Reshaping a nanobody against the acetyltransferase YpeA

A glutamate projected from a helix of the acetyltransferase YpeA, flanked by a proline and an aspartate. Together with a nearby arginine-bearing strand and a proline-glycine loop, it formed the target site for a nanobody. All structures here were predicted, and every verdict on binding was computed from them rather than measured.

The target sequence was: MNDSRIRAAGPEDLDAVLAFWKTAAEGTSISDDRPGVERLVTRDPGALILAEDGDELVGTVIAGFDGWRCHLYRLAVHPYHRRQGVGRALLAAAENRFVALGGRRADAMVLVRNETAQHAWRAAGYAAEEQWRRWVKPLA

The starting nanobody, numbered sequentially rather than by an antibody scheme, was: EVQLVESGGGLVQAGGSLRLSCVASGIIKSIKRAAWYRQPPGNERDWVATIRKGKAYYADSVKGRFTVSRDNAKNTLYLQMNSLEPEDTATYYCWDNDLEIWGQGTLVTVSS

Co-folded model of the target and the binder:
Amino acid sequence: MNDSRIRAAGPEDLDAVLAFWKTAAEGTSISDDRPGVERLVTRDPGALILAEDGDELVGTVIAGFDGWRCHLYRLAVHPYHRRQGVGRALLAAAENRFVALGGRRADAMVLVRNETAQHAWRAAGYAAEEQWRRWVKPLA
Amino acid sequence: EVQLVESGGGLVQAGGSLRLSCVASGIIKSIKRAAWYRQPPGNERDWVATIRKGKAYYADSVKGRFTVSRDNAKNTLYLQMNSLEPEDTATYYCWDNDLEIWGQGTLVTVSS
């Protein structure tokens, strides 16, 4: 992989992105509804980052900056393009964005049972923090 | 430093037309992927239209009434707005995806 193009997504890309996540994403259902993701990219046009090989979508990451904290979501790479540096390129783009916005630390949620992902995140310089648990409440 | 400058906003009666322009200063790169967004008074910013690789895309609310186009020789992005309605009242912003910059905005007011 030497020619994957990295760019920000706009609302016109979202059908392709949602379809891509059904194929390439792992874990629990990460299908957000179209309006939610559209709101993300409309409010923050740089947040959803794509990797393309030619015209083919081969990877995504959301580099979510809430004005204070830097959060990574939806890091996904097409199975046929895994282990070709696409994930690393996406993370580099997201991290560069966070630094440019004043971010000092990025985080991600990684499934406990997904050892392959955990190895990739460690190789990218991330470490698990075991003193925290995520507490959640459904909102109406 | 590259800046985007929008122009063409103003006051227009419902049913009228306006054409907005967006020009990149410091013309080092062509405008190839660019979009129009708008922010109605007191509301969140909404997507309006995108042009990318020669194709145009539109939000449902403006499809059929607005046309985005590009003049490569002038390095200018246009938004032709026809059949304007009061709900089109907003500040319109140009966004360049390759440069990841916003313009300053141009106000469009549509009176009933």

That glutamate, the target's Glu12, initially met the binder's Arg33, Thr50 and Tyr57. The binder's Trp47 rested on target Pro11, and its Trp95 and Trp102 on target Pro45. Each mutant was built from the best sequence so far, called the working design.

The first mutant combined Lys32Ile in CDR1 with Glu100Met in CDR3. Lys32 had no lasting contact, and Glu100 only grazed the target's Ala8. The predicted grip tightened, and both mutations were kept. Met100 lay against target Arg7, Ala8 and Ile49, while the binder's Asn97 gained a backbone hydrogen bond with Ala8. A flexible nonpolar chain probably suited this patch better than a carboxylate, although Ile32 may have contributed.

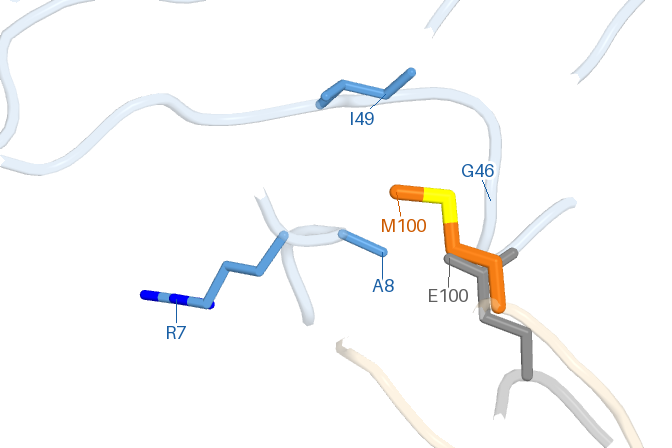
Glu100Met is shown with the old side chain in gray, the new one in orange, and target Arg7, Ala8, Gly46 and Ile49 in blue. In every panel, a dashed line is a polar contact in that particular model; only those that persist from model to model count as bonds in the text.

Arg52Ile and Asp98Ser replaced residues that formed salt bridges with the target's Glu52 and Arg5, respectively. This mutant was predicted to bind worse and was set aside. Ile52 settled against target Glu12, and Ser98 only brushed the strand. A nonpolar branch may have been a poor neighbor for that glutamate, but the two effects could not be separated.

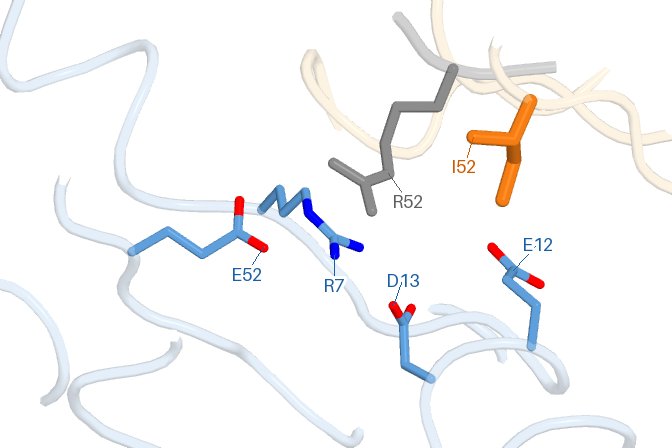
Arg52Ile is shown with target Arg7, Glu12, Asp13 and Glu52.

Arg33Ile and Tyr57Arg changed an arginine that now sat near the target's Arg5 and a ring that leaned on its Glu12. Following these mutations, modelled binding was reduced, and neither was kept. Ile33 found no steady partner, while Arg57 still touched Glu12. Removing a like-charge pairing might have been expected to help, so the contacts offered no clear explanation.

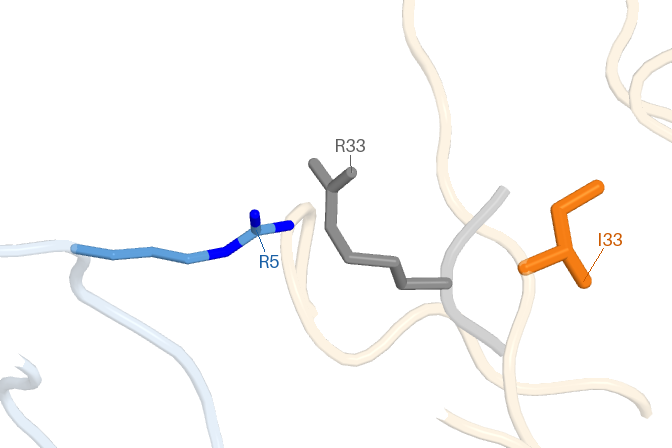
Arg33Ile is shown with target Arg5.

Tyr57His altered the same ring, and Trp95Ile replaced an indole covering the target's Pro45 and Gly46. The pair appeared to leave predicted affinity lower and was dropped. His57 stayed against target Glu12, but Ile95 held Pro45 without Gly46. The smaller side chain probably covered the loop less well.

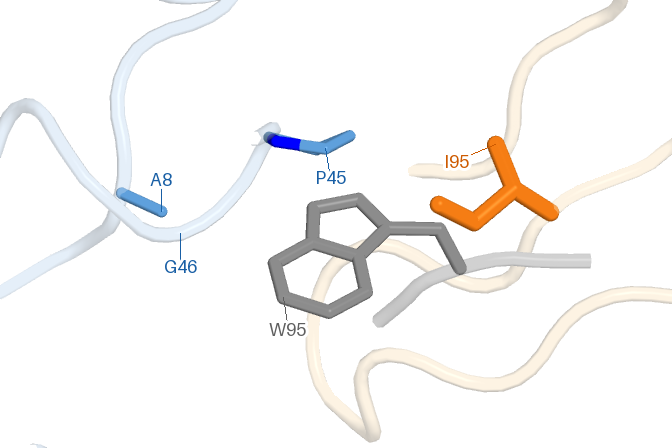
Trp95Ile is shown with target Ala8, Pro45 and Gly46.

Arg52Gly came with Asn97Ser. The binder's Arg52 had bridged to target Glu52 while pressing against the like-charged Arg7, and Asn97 had hydrogen-bonded to the backbone of target Ala8. The computed grip tightened greatly, and both mutations entered the working design. Gly52 made no steady contact and Ser97 preserved the backbone-to-backbone bond, but the binder's Arg33 regained salt bridges with target Glu12 and Asp13 that it had made at the start. Clearing a bulky positive neighbor may have let Arg33 settle there, though neither mutation was tested alone.

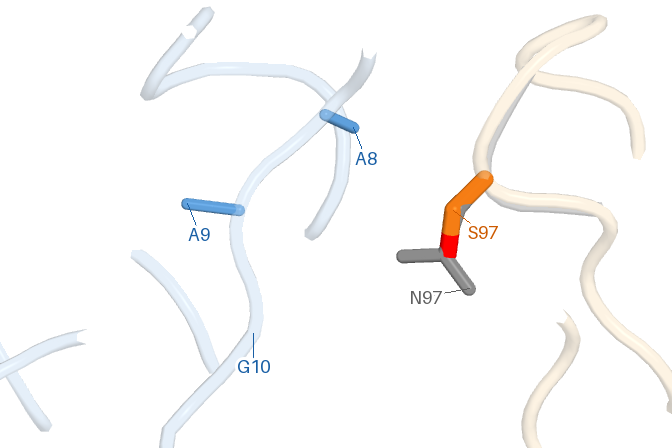
Asn97Ser is shown with target Ala8, Ala9 and Gly10.

Thr50Pro and Tyr57Phe each removed a hydroxyl beside the target's Glu12, to which Thr50 had been hydrogen-bonded. The prediction was much weaker binding, and the working design stood. Both new residues touched Glu12, but the hydrogen bond was gone, as were the salt bridges of the binder's Arg33. The carboxylate had probably lost needed polar partners, and proline may also have strained the binder's strand.

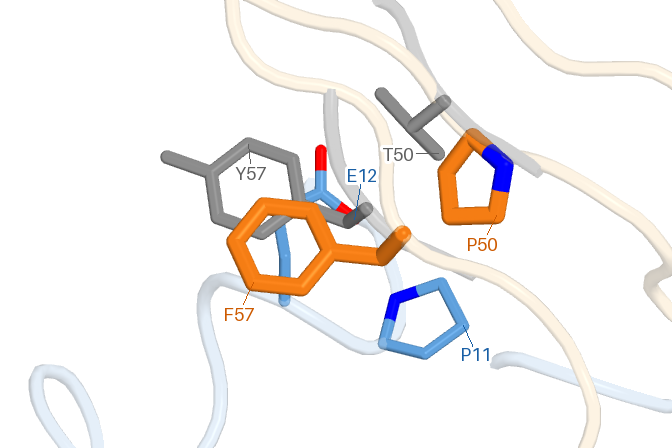
Thr50Pro and Tyr57Phe are shown with target Pro11 and Glu12.

Asp98Glu lengthened the acid paired with the target's Arg5, while Met100Val shortened the chain lying on its Arg7, Ala8 and Ile49. After these changes, predicted binding was reduced, so both were discarded. Glu98 kept the salt bridge, whereas Val100 merely skimmed target Gly46. The loss of methionine's reach was the likelier cause.

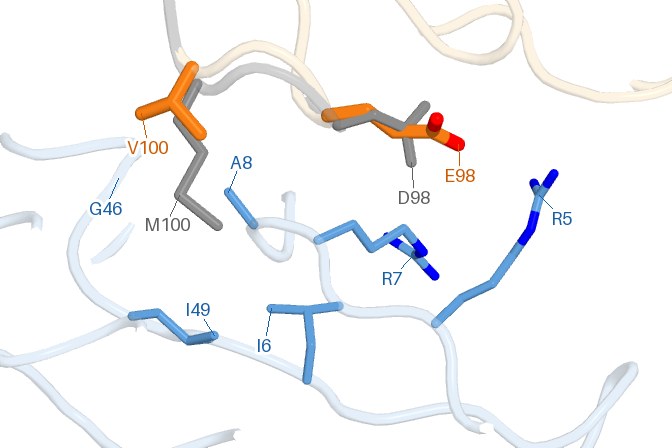
Met100Val and Asp98Glu are shown with target Arg5, Arg7, Ala8, Gly46 and Ile49.

Ile32Phe enlarged a residue that grazed the target's Arg5, and Asp98Gly removed the acid bridged to it. Expected affinity seemed to stay about where it was, and the working design was unchanged. Phe32 lay against Arg5, while Gly98 scarcely reached target Ile6 and Arg7. Either the salt bridge was worth little or the new ring made up for it.

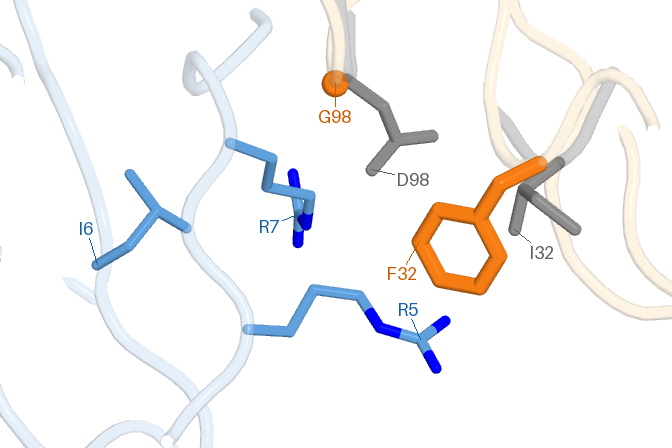
Asp98Gly and Ile32Phe are shown with target Arg5, Ile6 and Arg7.

Arg33Thr and Trp95Lys replaced the partner of the target's Glu12 and Asp13 and the ring over its Ala8, Pro45 and Gly46. The predicted grip loosened sharply, and the mutant was rejected. It could not be placed reliably on the target, so its contacts were unknown. Threonine was presumably unable to replace the salt bridges, and lysine would have brought charge to a nonpolar surface.

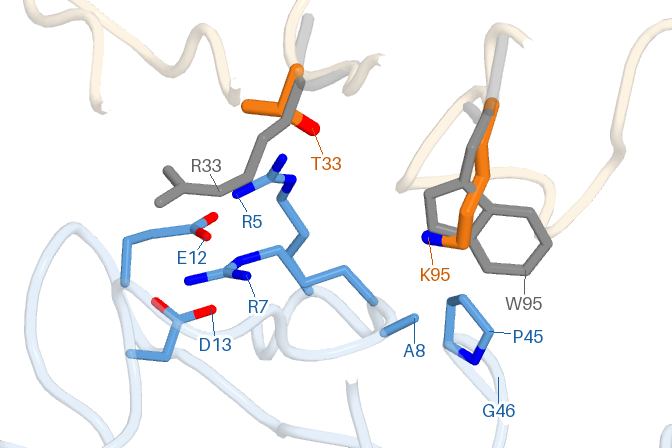
Arg33Thr and Trp95Lys are laid onto the working design's pose beside target Ala8, Glu12, Asp13, Pro45 and Gly46.

Ile28Gly changed a CDR1 residue with no steady contact, and Asp98Tyr replaced the acid paired with the target's Arg5. This mutant was predicted to bind better and became the working design. Gly28 also lacked a partner, but Tyr98 stretched along target Arg5, Ile6 and Arg7. A broad ring against the strand was plausibly worth more than an exposed salt bridge, although glycine could have acted through the shape of CDR1.

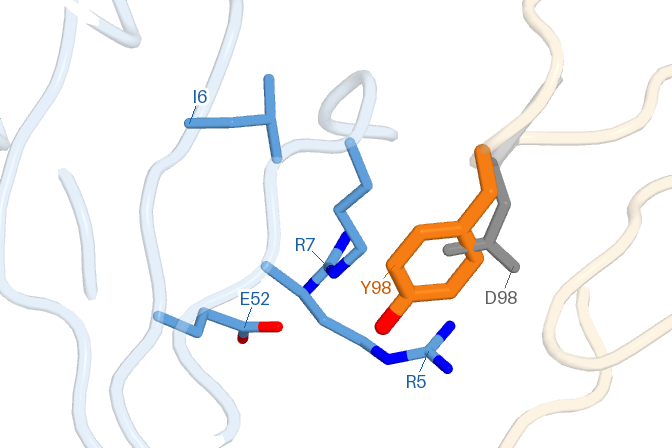
Asp98Tyr is shown with target Arg5, Ile6, Arg7 and Glu52.

Tyr57Ser and Tyr98Lys exchanged the rings on the target's Glu12 and on its strand. With these mutations, computed binding fell, and both tyrosines were retained. Ser57 hardly reached Glu12. Lys98 made backbone-mediated hydrogen bonds with target Asn2 and Ser4 and touched Arg7, but these apparently did not repay the lost aromatic packing.

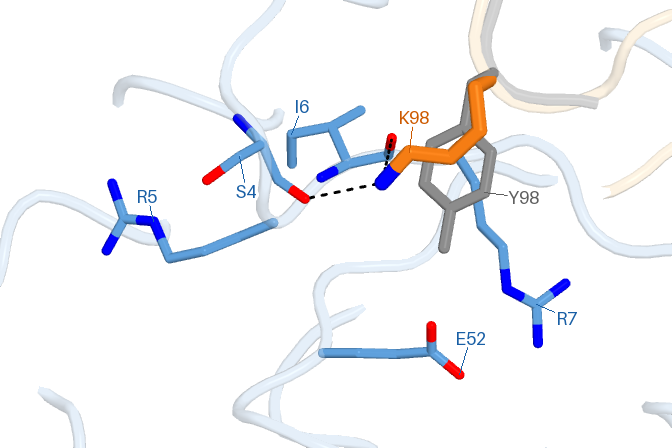
Tyr98Lys is shown with target Ser4, Arg5, Ile6 and Arg7.

Arg33Gly removed the side chain bridging to the target's Glu12 and Asp13, and Tyr57Phe trimmed the ring beside Glu12. The pair appeared to lower predicted affinity and was not adopted. Phe57 kept its contact, but Gly33 had none that lasted. The binder's Lys53 found target Glu52, which was probably a poor exchange for the salt bridges on the helix.

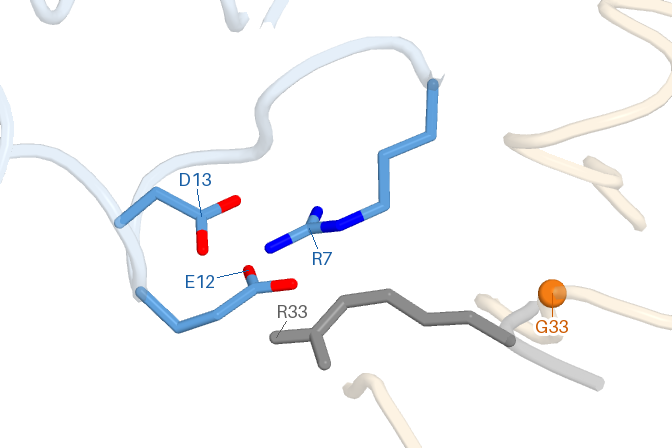
Arg33Gly is shown with target Arg7, Glu12 and Asp13.

Ile32Tyr and Tyr57Gly altered a glancing contact with the target's Arg5 and the packing on its Glu12. The modelled grip loosened greatly, and both were abandoned. Tyr32 still only grazed Arg5, Gly57 lost touch with the target, and the binder's Arg45 lost its hydrogen bond to the backbone of target Arg43. Uncovering Glu12 seemed the likeliest cost.

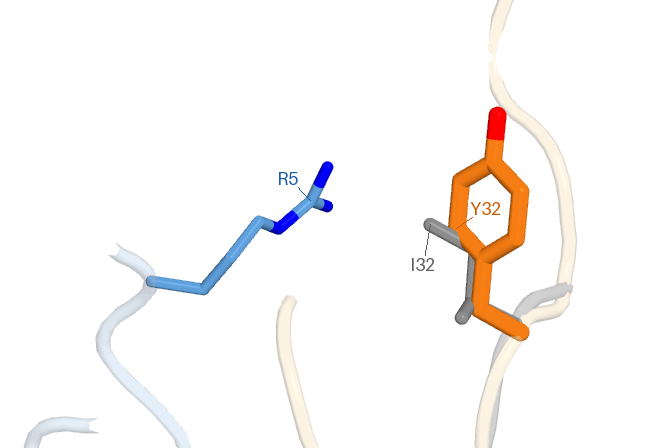
Ile32Tyr is shown with target Arg5.

Lys53Gln and Ser97Gln changed a residue brushing the target's Asp55 and one bonded to its Ala8. This mutant was expected to bind about as well as the working design, which stayed in place. Gln53 skimmed target Arg5, while Gln97 kept the Ala8 bond and added one to target Glu12, without evident net benefit. A bond between backbones could apparently tolerate different side chains.

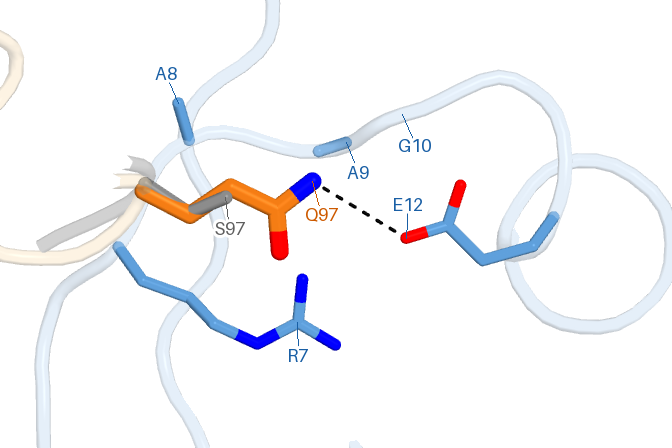
Ser97Gln is shown with target Arg7, Ala8 and Glu12.

Thr50Asp replaced a hydrogen-bond partner of the target's Glu12, and Trp95Met replaced the ring on its Ala8, Pro45 and Gly46. Following these mutations, predicted binding was greatly reduced, and neither was kept. No dependable arrangement of the complex emerged. Aspartate may have repelled Glu12, and methionine lacked the indole's broad face.

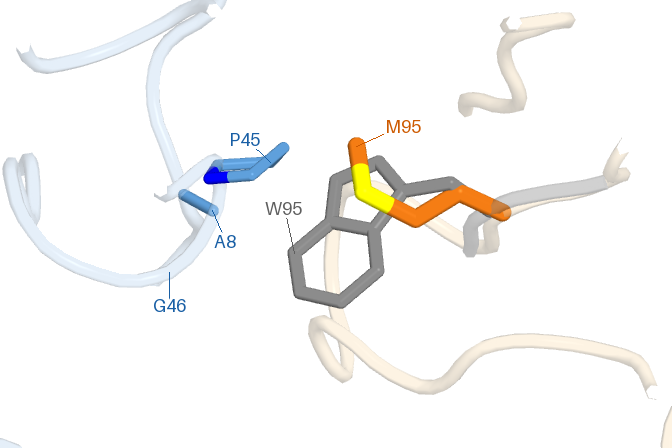
Trp95Met is laid onto the working design's pose beside target Ala8, Pro45 and Gly46.

Tyr57Leu and Met100Ile put branched chains in place of the ring on the target's Glu12 and the methionine on its Arg7, Ala8 and Ile49. They appeared to leave computed affinity far lower and were discarded. Leu57 still touched Glu12, but Ile100 made no steady contact. As with valine, branching near the backbone probably kept the side chain from reaching the patch.

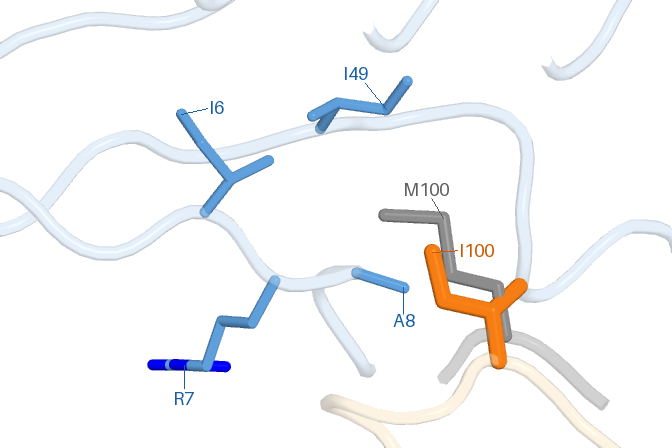
Met100Ile is shown with target Ile6, Arg7, Ala8 and Ile49.

The best design therefore carried Ile28Gly, Lys32Ile, Arg52Gly, Asn97Ser, Asp98Tyr and Glu100Met. It was predicted to bind far better than the starting nanobody, through a confidently modelled interface.

Its sequence was: EVQLVESGGGLVQAGGSLRLSCVASGIGKSIIRAAWYRQPPGNERDWVATIGKGKAYYADSVKGRFTVSRDNAKNTLYLQMNSLEPEDTATYYCWDSYLMIWGQGTLVTVSS

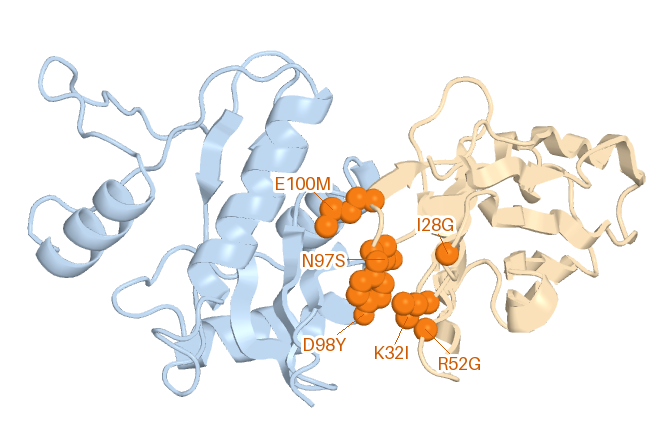
The final complex is shown with the target in pale blue, the binder in pale orange, and the side chains that differ from the start as orange spheres.

The predictions favored a binder that surrounded the target's Glu12 with an arginine at position 33, a small hydrogen-bond donor at 50 and a tyrosine at 57, with glycine at 52 perhaps leaving them room. In CDR3 they favored tryptophan at 95 over the target's proline-glycine loop, a backbone bond from 97 to its Ala8, an aromatic ring at 98 along its strand, and a long, unbranched nonpolar chain at 100 reaching its Ile49. They disfavored mutants that removed Arg33, placed proline or an acid at 50, replaced Tyr57 or Trp95, or put a branched chain at 100. Because the mutations came in pairs, each preference remained an inference.